Mutating a minibinder against a TfoX domain-containing protein

The target was a TfoX domain-containing protein from Xanthomonadales, possibly one domain of it: MLWQPAVRRSTMATGRDFVDHVIEQSGLAARLSARSMFGEYALYLDETLVGYCADNSLYAKYVPQTAAVLEGLPRQPLYPGSKPHALLDELLDEPQRLRELLLALHARLPPPVPRAASRGQRGARGPRR

The starting minibinder was: QDVDLDELFAQFPGVEVVVLEDDEDRQLWEFRNKKGSIYYAMFLRNRPNILFIQLPDGEIKEIRIANKEDQEDAVEFLKDIFQ

Co-folded model of the target and the binder:
């Protein structure tokens, strides 16, 4: 299997211009943001991770809560060896459909879970071994 | 793998940790140190001996975590960059 790690410096990684295009086409610029991570961009809608930009394509992960929303879209690994993700590139030319899909994903996905409960205890008590 | 990543990351009090992904392919974390600087960590399950760290400036470090000695070295490295 040809390995293409998610960890890349910027030579063939998704360019910021592509990410800006996604945000513009979504019509959700006030709520949709991107964070650069290991040669990808993670897309957040109101702090909920809804997708990724990688290699100048837009992806959404399949989870049980969102599988029906993503039905019918092409499937492609996010990177070599990953599970297939929904490929959303056709929606970039259909702004209303893109917006509705991202909002539907957001409505079904939980917000990120902080690990704050475990990290704060190390300084107050002896560590658990 | 020998590494307990939860235990490794618990050794940095005052650092906020958010789990971004945890699935059969990889784990991703976001860290915010006391100064507000943002770091990311990635663990790829098909490369269990390496932990990837992205620094606030975007530089990516590979940290070997193949055994306990490597893990102890990783803790010292992360103490330096998170403080």
């Amino acid at each position: 299997m040809l390995w293409q790690p998610a960890v890349r410096r910027s030579t063939m990684a998704t360019g910021r211009d592509f990410v800006d295009h996604v945000i513009e086409q979504s019509g959700l610029a006030a709520r949709l943001s991107a964070r650069s991570m290991f040669g990808e961009y993670a897309l957040y809608l109101d702090e909920t991770l809804v997708g990724y930009c990688a290699d100048n394509s837009l992806y959404a992960k399949y989870v049980p809560q969102t599988a029906a929303v993503l039905e019918g879209l092409p499937r492609q690994p996010l990177y070599p060896g990953s599970k297939p993700h929904a490929l959303l590139d056709e929606l970039l030319d259909e702004p209303q459909r893109l917006r509705e899909l991202l909002l539907a994903l957001h409505a079904r996905l939980p917000p990120p879970v902080p690990r704050a409960a475990s990290r704060g205890q190390r300084g107050a008590r002896g560590p658990r071994r | 793998q020998d590494v307990d990543l939860d235990e490794l990351f618990a050794q940095f009090p005052g650092v906020e940790v958010v789990v971004l992904e945890d699935d059969e392919d990889r784990q991703l974390w976001e860290f915010r140190n006391k100064k507000g600087s943002i770091y990311y960590a990635m663990f790829l399950r098909n490369r269990p001996n390496i932990l990837f760290i992205q620094l606030p400036d975007g530089e990516i470090k590979e940290i070997r975590i193949a055994n306990k000695e490597d893990q102890e070295d990783a803790v010292e490295f992360l103490k330096d960059i998170f403080q």

All structures and outcomes described here are a model's predictions, plausible but untested by experiment.

The first candidate made the binder mutations E30->H + A41->G, and the result was a predicted loss against the template, meaning the best design so far. On strand 2, E30 had formed a salt bridge with target R35, whereas histidine only brushed target Y44. Position 41, on strand 3, grazed target F38 either way. The binder shifted and brought its Y40 against target R35, apparently too little to replace the charge pair.

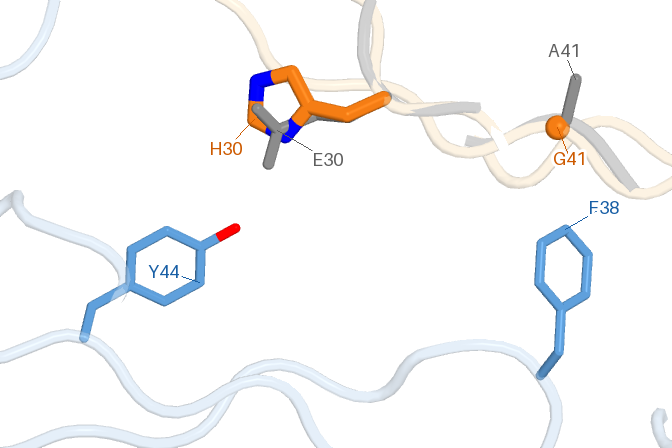
E30->H + A41->G near target F38 and Y44, with old side chains in gray, new ones in orange and target residues in blue. Only one of the repeated predictions is pictured each time, with dashes for its possible hydrogen bonds; the text follows the consensus of the predictions, so the two can differ.

With Q11->I + L20->A, the modelled interaction got weaker. Position 11, in helix 1, had no lasting contact in either form. On strand 1, L20 had lightly touched target M37, Y44 and L49, while alanine made a backbone hydrogen bond to target K61. The cost may have come from the accompanying shift, which broke the binder's salt bridge to target R35 and its hydrogen bonds to the backbone of target K83 and S36.

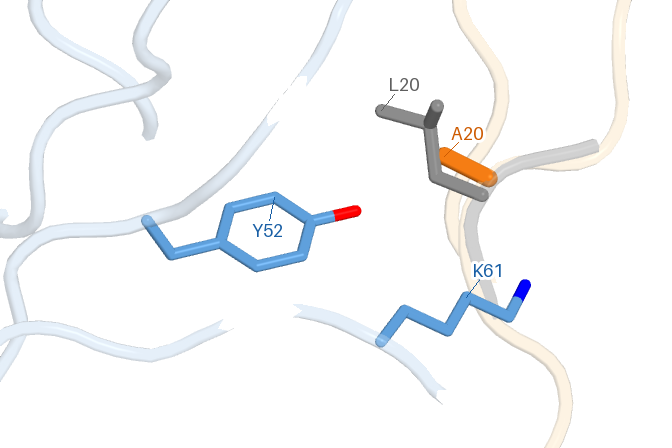
L20->A with target Y52 and K61, the old binder overlaid on the new pose.

Next came E21->A + Y40->Q, a large predicted loss. E21, on strand 1, had rested against target L49, hydrogen bonded to target Y52 and paired with target K61. Y40, on strand 3, had covered target M37 and F38. The model could no longer place the binder reliably, perhaps because a charged anchor and an aromatic one vanished together.

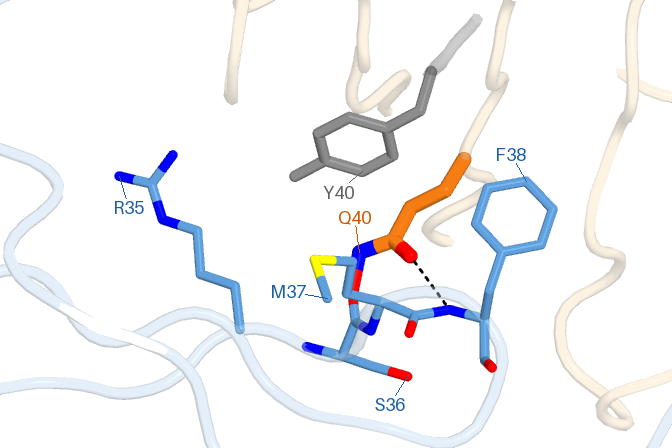
Y40->Q beside target R35, S36, M37 and F38.

The candidate E7->T + E21->R was less likely to bind, by the model. Position 7, in helix 1, stayed out of steady contact. Arginine at 21 left target Y52 and K61 to hydrogen bond with target Y79, plausibly because a positive side chain is unwelcome beside lysine. The binder moved, and although it picked up other contacts, its D23 and E30 lost their salt bridges too.

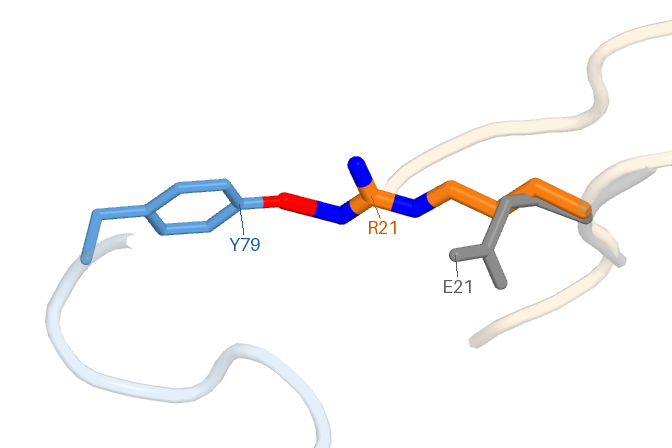
E21->R with target Y79.

For D25->G + L28->G, the predicted effect was strongly negative. The loop residue D25 had touched target S82 and hydrogen bonded to the backbone of target K83, and L28, on strand 2, had lain against target M37 and F38. No dependable arrangement emerged for this candidate. Glycine removes those side chains and may also have loosened the sheet.

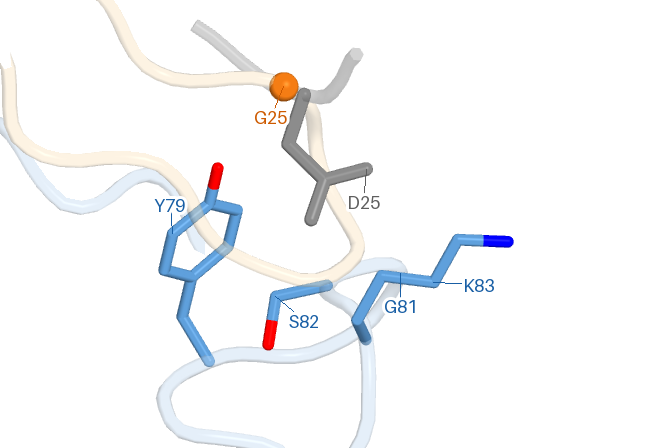
D25->G laid onto the earlier pose, with target Y79, G81, S82 and K83.

Y40->E + I60->L made the modelled interaction much weaker. Both Y40 and I60, the latter on strand 5, had pressed against target F38, and afterward the binder's placement was uncertain. A charge facing a hydrophobic patch is a likely culprit, though the leucine was not tested alone.

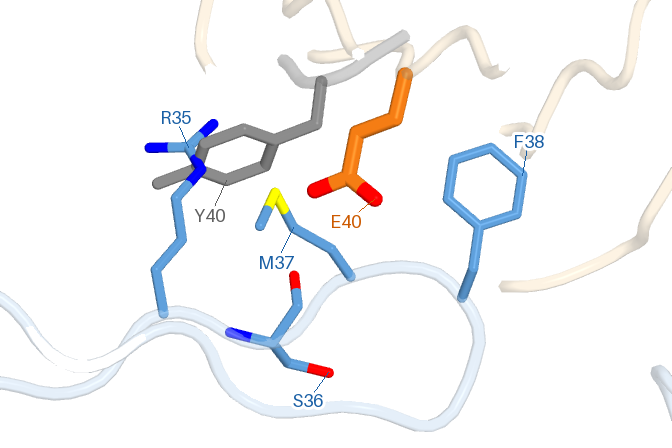
Y40->E beside target R35, S36, M37 and F38.

The pair R26->E + R47->K gave a predicted loss. R26, on strand 2, had formed a salt bridge with target E40 and leaned on target Y79. In the shifted complex, glutamate merely skimmed target W3, and loop position 47 lost its own faint touch there. Replacing the partner of an acid with another acid probably hurt.

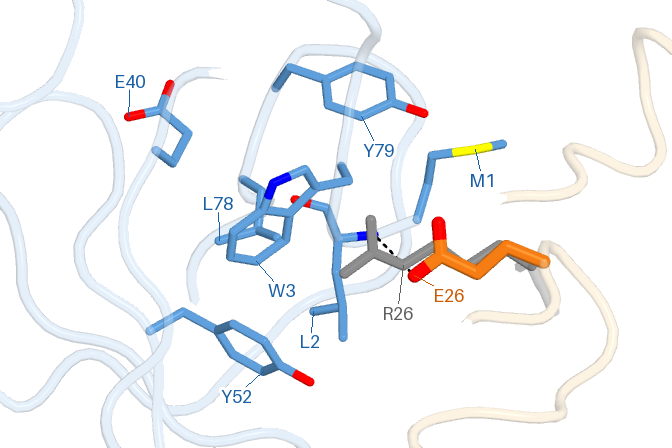
R26->E among target residues including W3, E40 and Y79.

Q54->E + E59->I left the predicted interaction about unchanged. On strand 4, glutamate kept glutamine's packing against target M37 and F38 and its hydrogen bond to the F38 backbone, but lost the one to target S36. The new I59, on strand 5, grazed target V7 and R8, and a shift brought binder L44 onto target Y79. These changes may have balanced out, and neither mutation was kept.

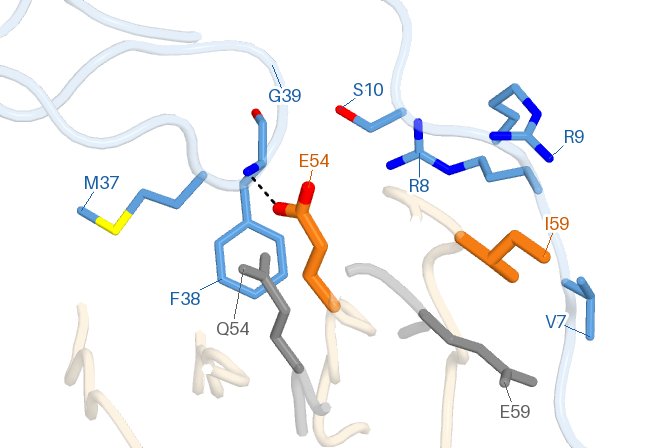
Q54->E + E59->I with target residues including V7, R8, M37 and F38.

The predicted effect of E30->R + N46->D was negative. Loop position 46 held no stable contact before or after. Arginine at 30 gave up the salt bridge with target R35 for a glancing touch on target Y44, as histidine had, which suggests that an acid suited this spot.

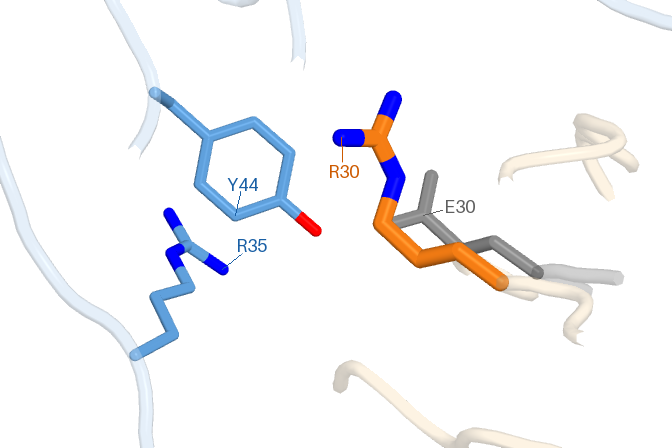
E30->R with target R35 and Y44.

By the model, Y40->L + N46->W made binding less likely. Leucine still lay against target M37 and F38, and tryptophan added a contact with target Y79, so the contacts alone do not explain the loss. Possibly leucine covered the patch less well than a broad aromatic ring.

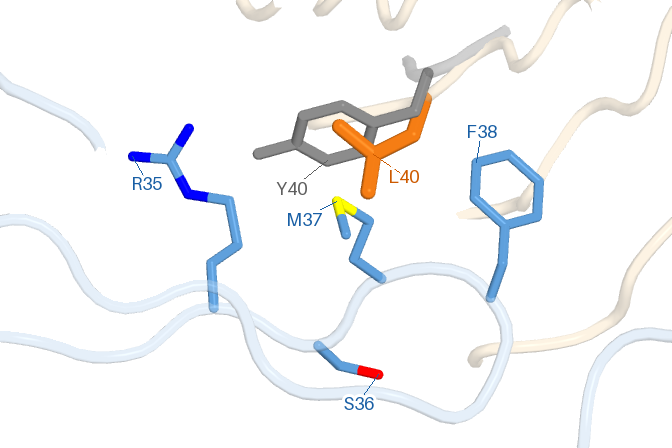
Y40->L beside target R35, S36, M37 and F38.

With V17->Q + M42->V, the predicted effect was roughly neutral. Position 17, on strand 1, kept its backbone pairing with target R115, and glutamine added another hydrogen bond to that residue, which binder W29 now touched as well. On strand 3, valine met target F38 as methionine had. The extra contacts brought no clear benefit, and the starting design remained the template.

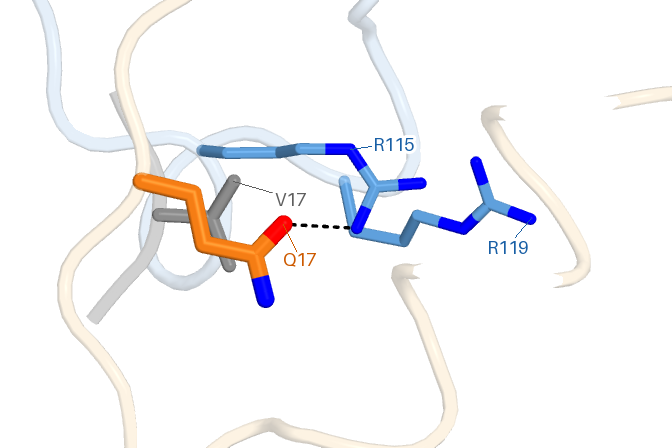
V17->Q with target R115 and R119.

Then came E16->L + V18->Y, a predicted gain. Both sit on strand 1. Position 16 had no steady contact either way, but where V18 had scarcely reached target P112 and V113, tyrosine settled against target P112 and P114. Aromatic rings stack well on prolines, which may explain the gain, although the mutations were not separated. The binder also shifted, placing its L20 on target P112, its W29 on target R115 and its D22 in a salt bridge with that arginine. This candidate became the template.

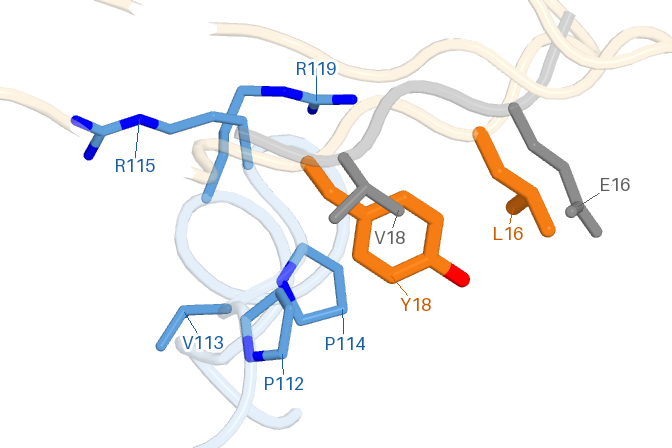
E16->L + V18->Y with target P112, V113, P114, R115 and R119.

On that template, R26->L + F52->Y made the modelled interaction stronger. R26 by now had no salt bridge, only contact with target Y79, and leucine preserved that without a charge. Binder position 52, on strand 4, stayed on target F38 but let go of target V7. As the binder moved, its L16 reached target P114, its Y18 added target V113, and its L20 backbone bonded to target K61, while L20's packing and D22's salt bridge were lost. The benefit may have come from this resettling, since neither new side chain gained a partner. Both mutations were carried forward.

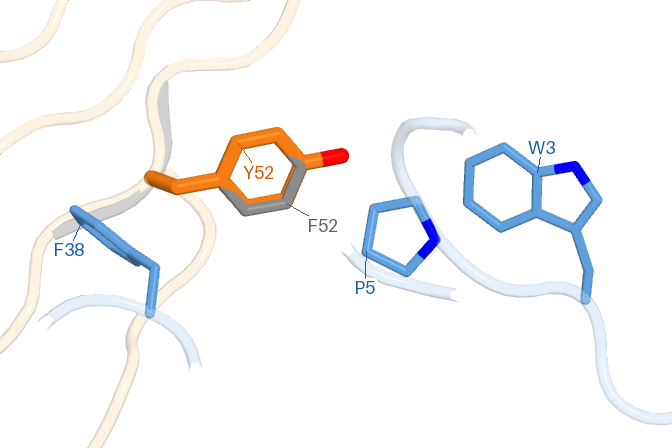
Binder F52->Y with target W3, P5 and F38, the old binder overlaid on the new pose.

L20->V + I60->V brought a predicted loss. V20 kept the backbone hydrogen bond to target K61 and added contact with target Y52, and V60 still met target F38. Binder L16, however, came off target P114. The contacts explain little more, though the smaller side chains may have filled space less well.

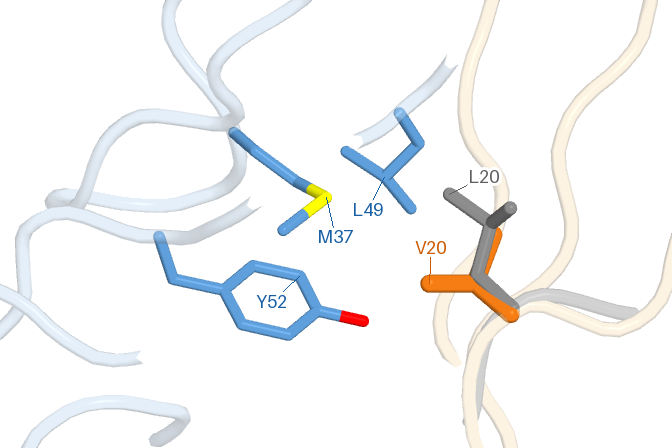
L20->V with target M37, L49 and Y52.

The candidate Q11->W + E21->Q was less likely to bind than the template, according to the model. Tryptophan gave position 11 a contact with target P127. E21 had hydrogen bonded to target Y52 and H85 and formed a salt bridge with target K61, and glutamine retained only the H85 bond. The binder shifted, shedding contacts with target P114, R115 and K83. Since glutamine is nearly the same shape as glutamate, the missing charge is a reasonable suspect.

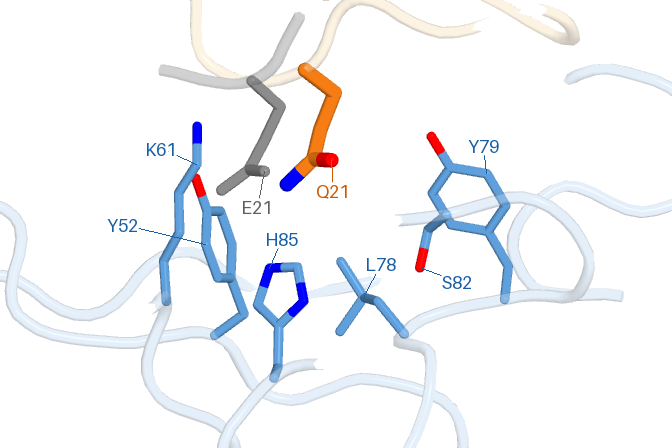
E21->Q among target residues including Y52, K61 and H85.

For L26->Q + E30->R, the predicted loss was large. Glutamine left target Y79 for the start of the target chain, bonding to the backbone of M1 and W3. Arginine traded E30's hydrogen bond with target Y44 for a salt bridge with target E47. These new bonds seem to have come at the expense of binder strand 1, which in the shifted complex lost contacts with target P114, K61 and Y52.

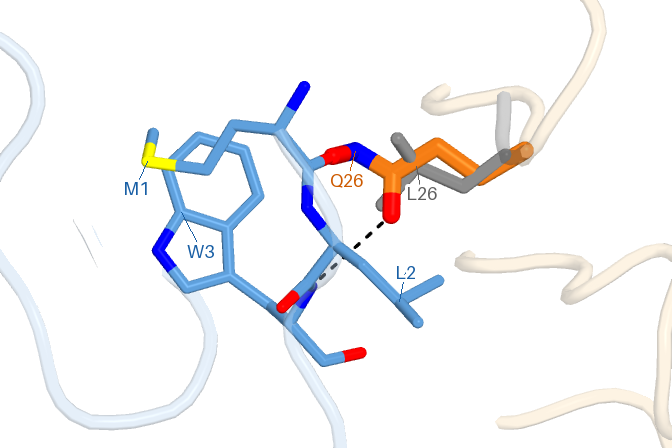
L26->Q with target M1, L2 and W3, the old binder overlaid on the new pose.

The best design overall carried E16->L + V18->Y + R26->L + F52->Y, a large predicted gain over the start, with a confidently modelled interface. Its sequence was: QDVDLDELFAQFPGVLVYVLEDDEDLQLWEFRNKKGSIYYAMFLRNRPNILYIQLPDGEIKEIRIANKEDQEDAVEFLKDIFQ

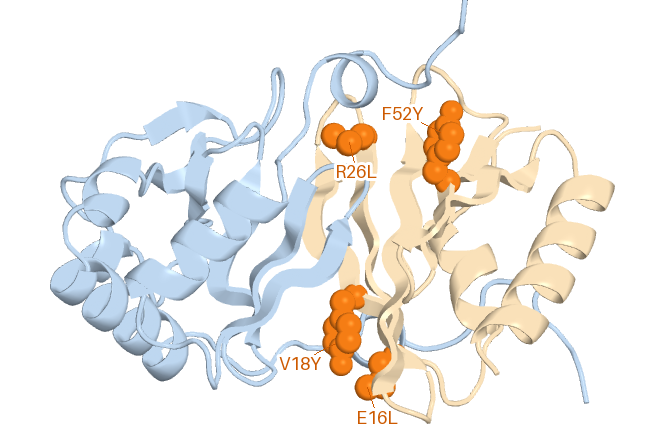
The whole final complex, with the target pale blue, the binder pale orange and the side chains that differ from the start as orange spheres.

For this target, the predictions favored a sheet that surrounds target M37 and F38 with hydrophobic and aromatic side chains, here binder L28, Y40, M42, Y52 and I60, with Q54 bonding to the target backbone. Valine at 42 and glutamate at 54 appeared tolerable. On strand 1, they favored an aromatic residue at 18 and leucine at 16 against the target's P112 to P114 stretch, backbone pairing from position 17 to target R115, and an acid at 21 facing target K61, Y52 and H85. They also favored glutamate at 30, near target R35 and Y44, and leucine at 26 against target Y79.

Because mutations always came in pairs, these preferences remain inferences. With that caution, the predictions argued against removing or reversing the charge at binder 21 or 30, replacing the ring at 40, especially with a polar side chain, putting glutamate or glutamine at 26, shrinking 20, or stripping 25 and 28 to glycine.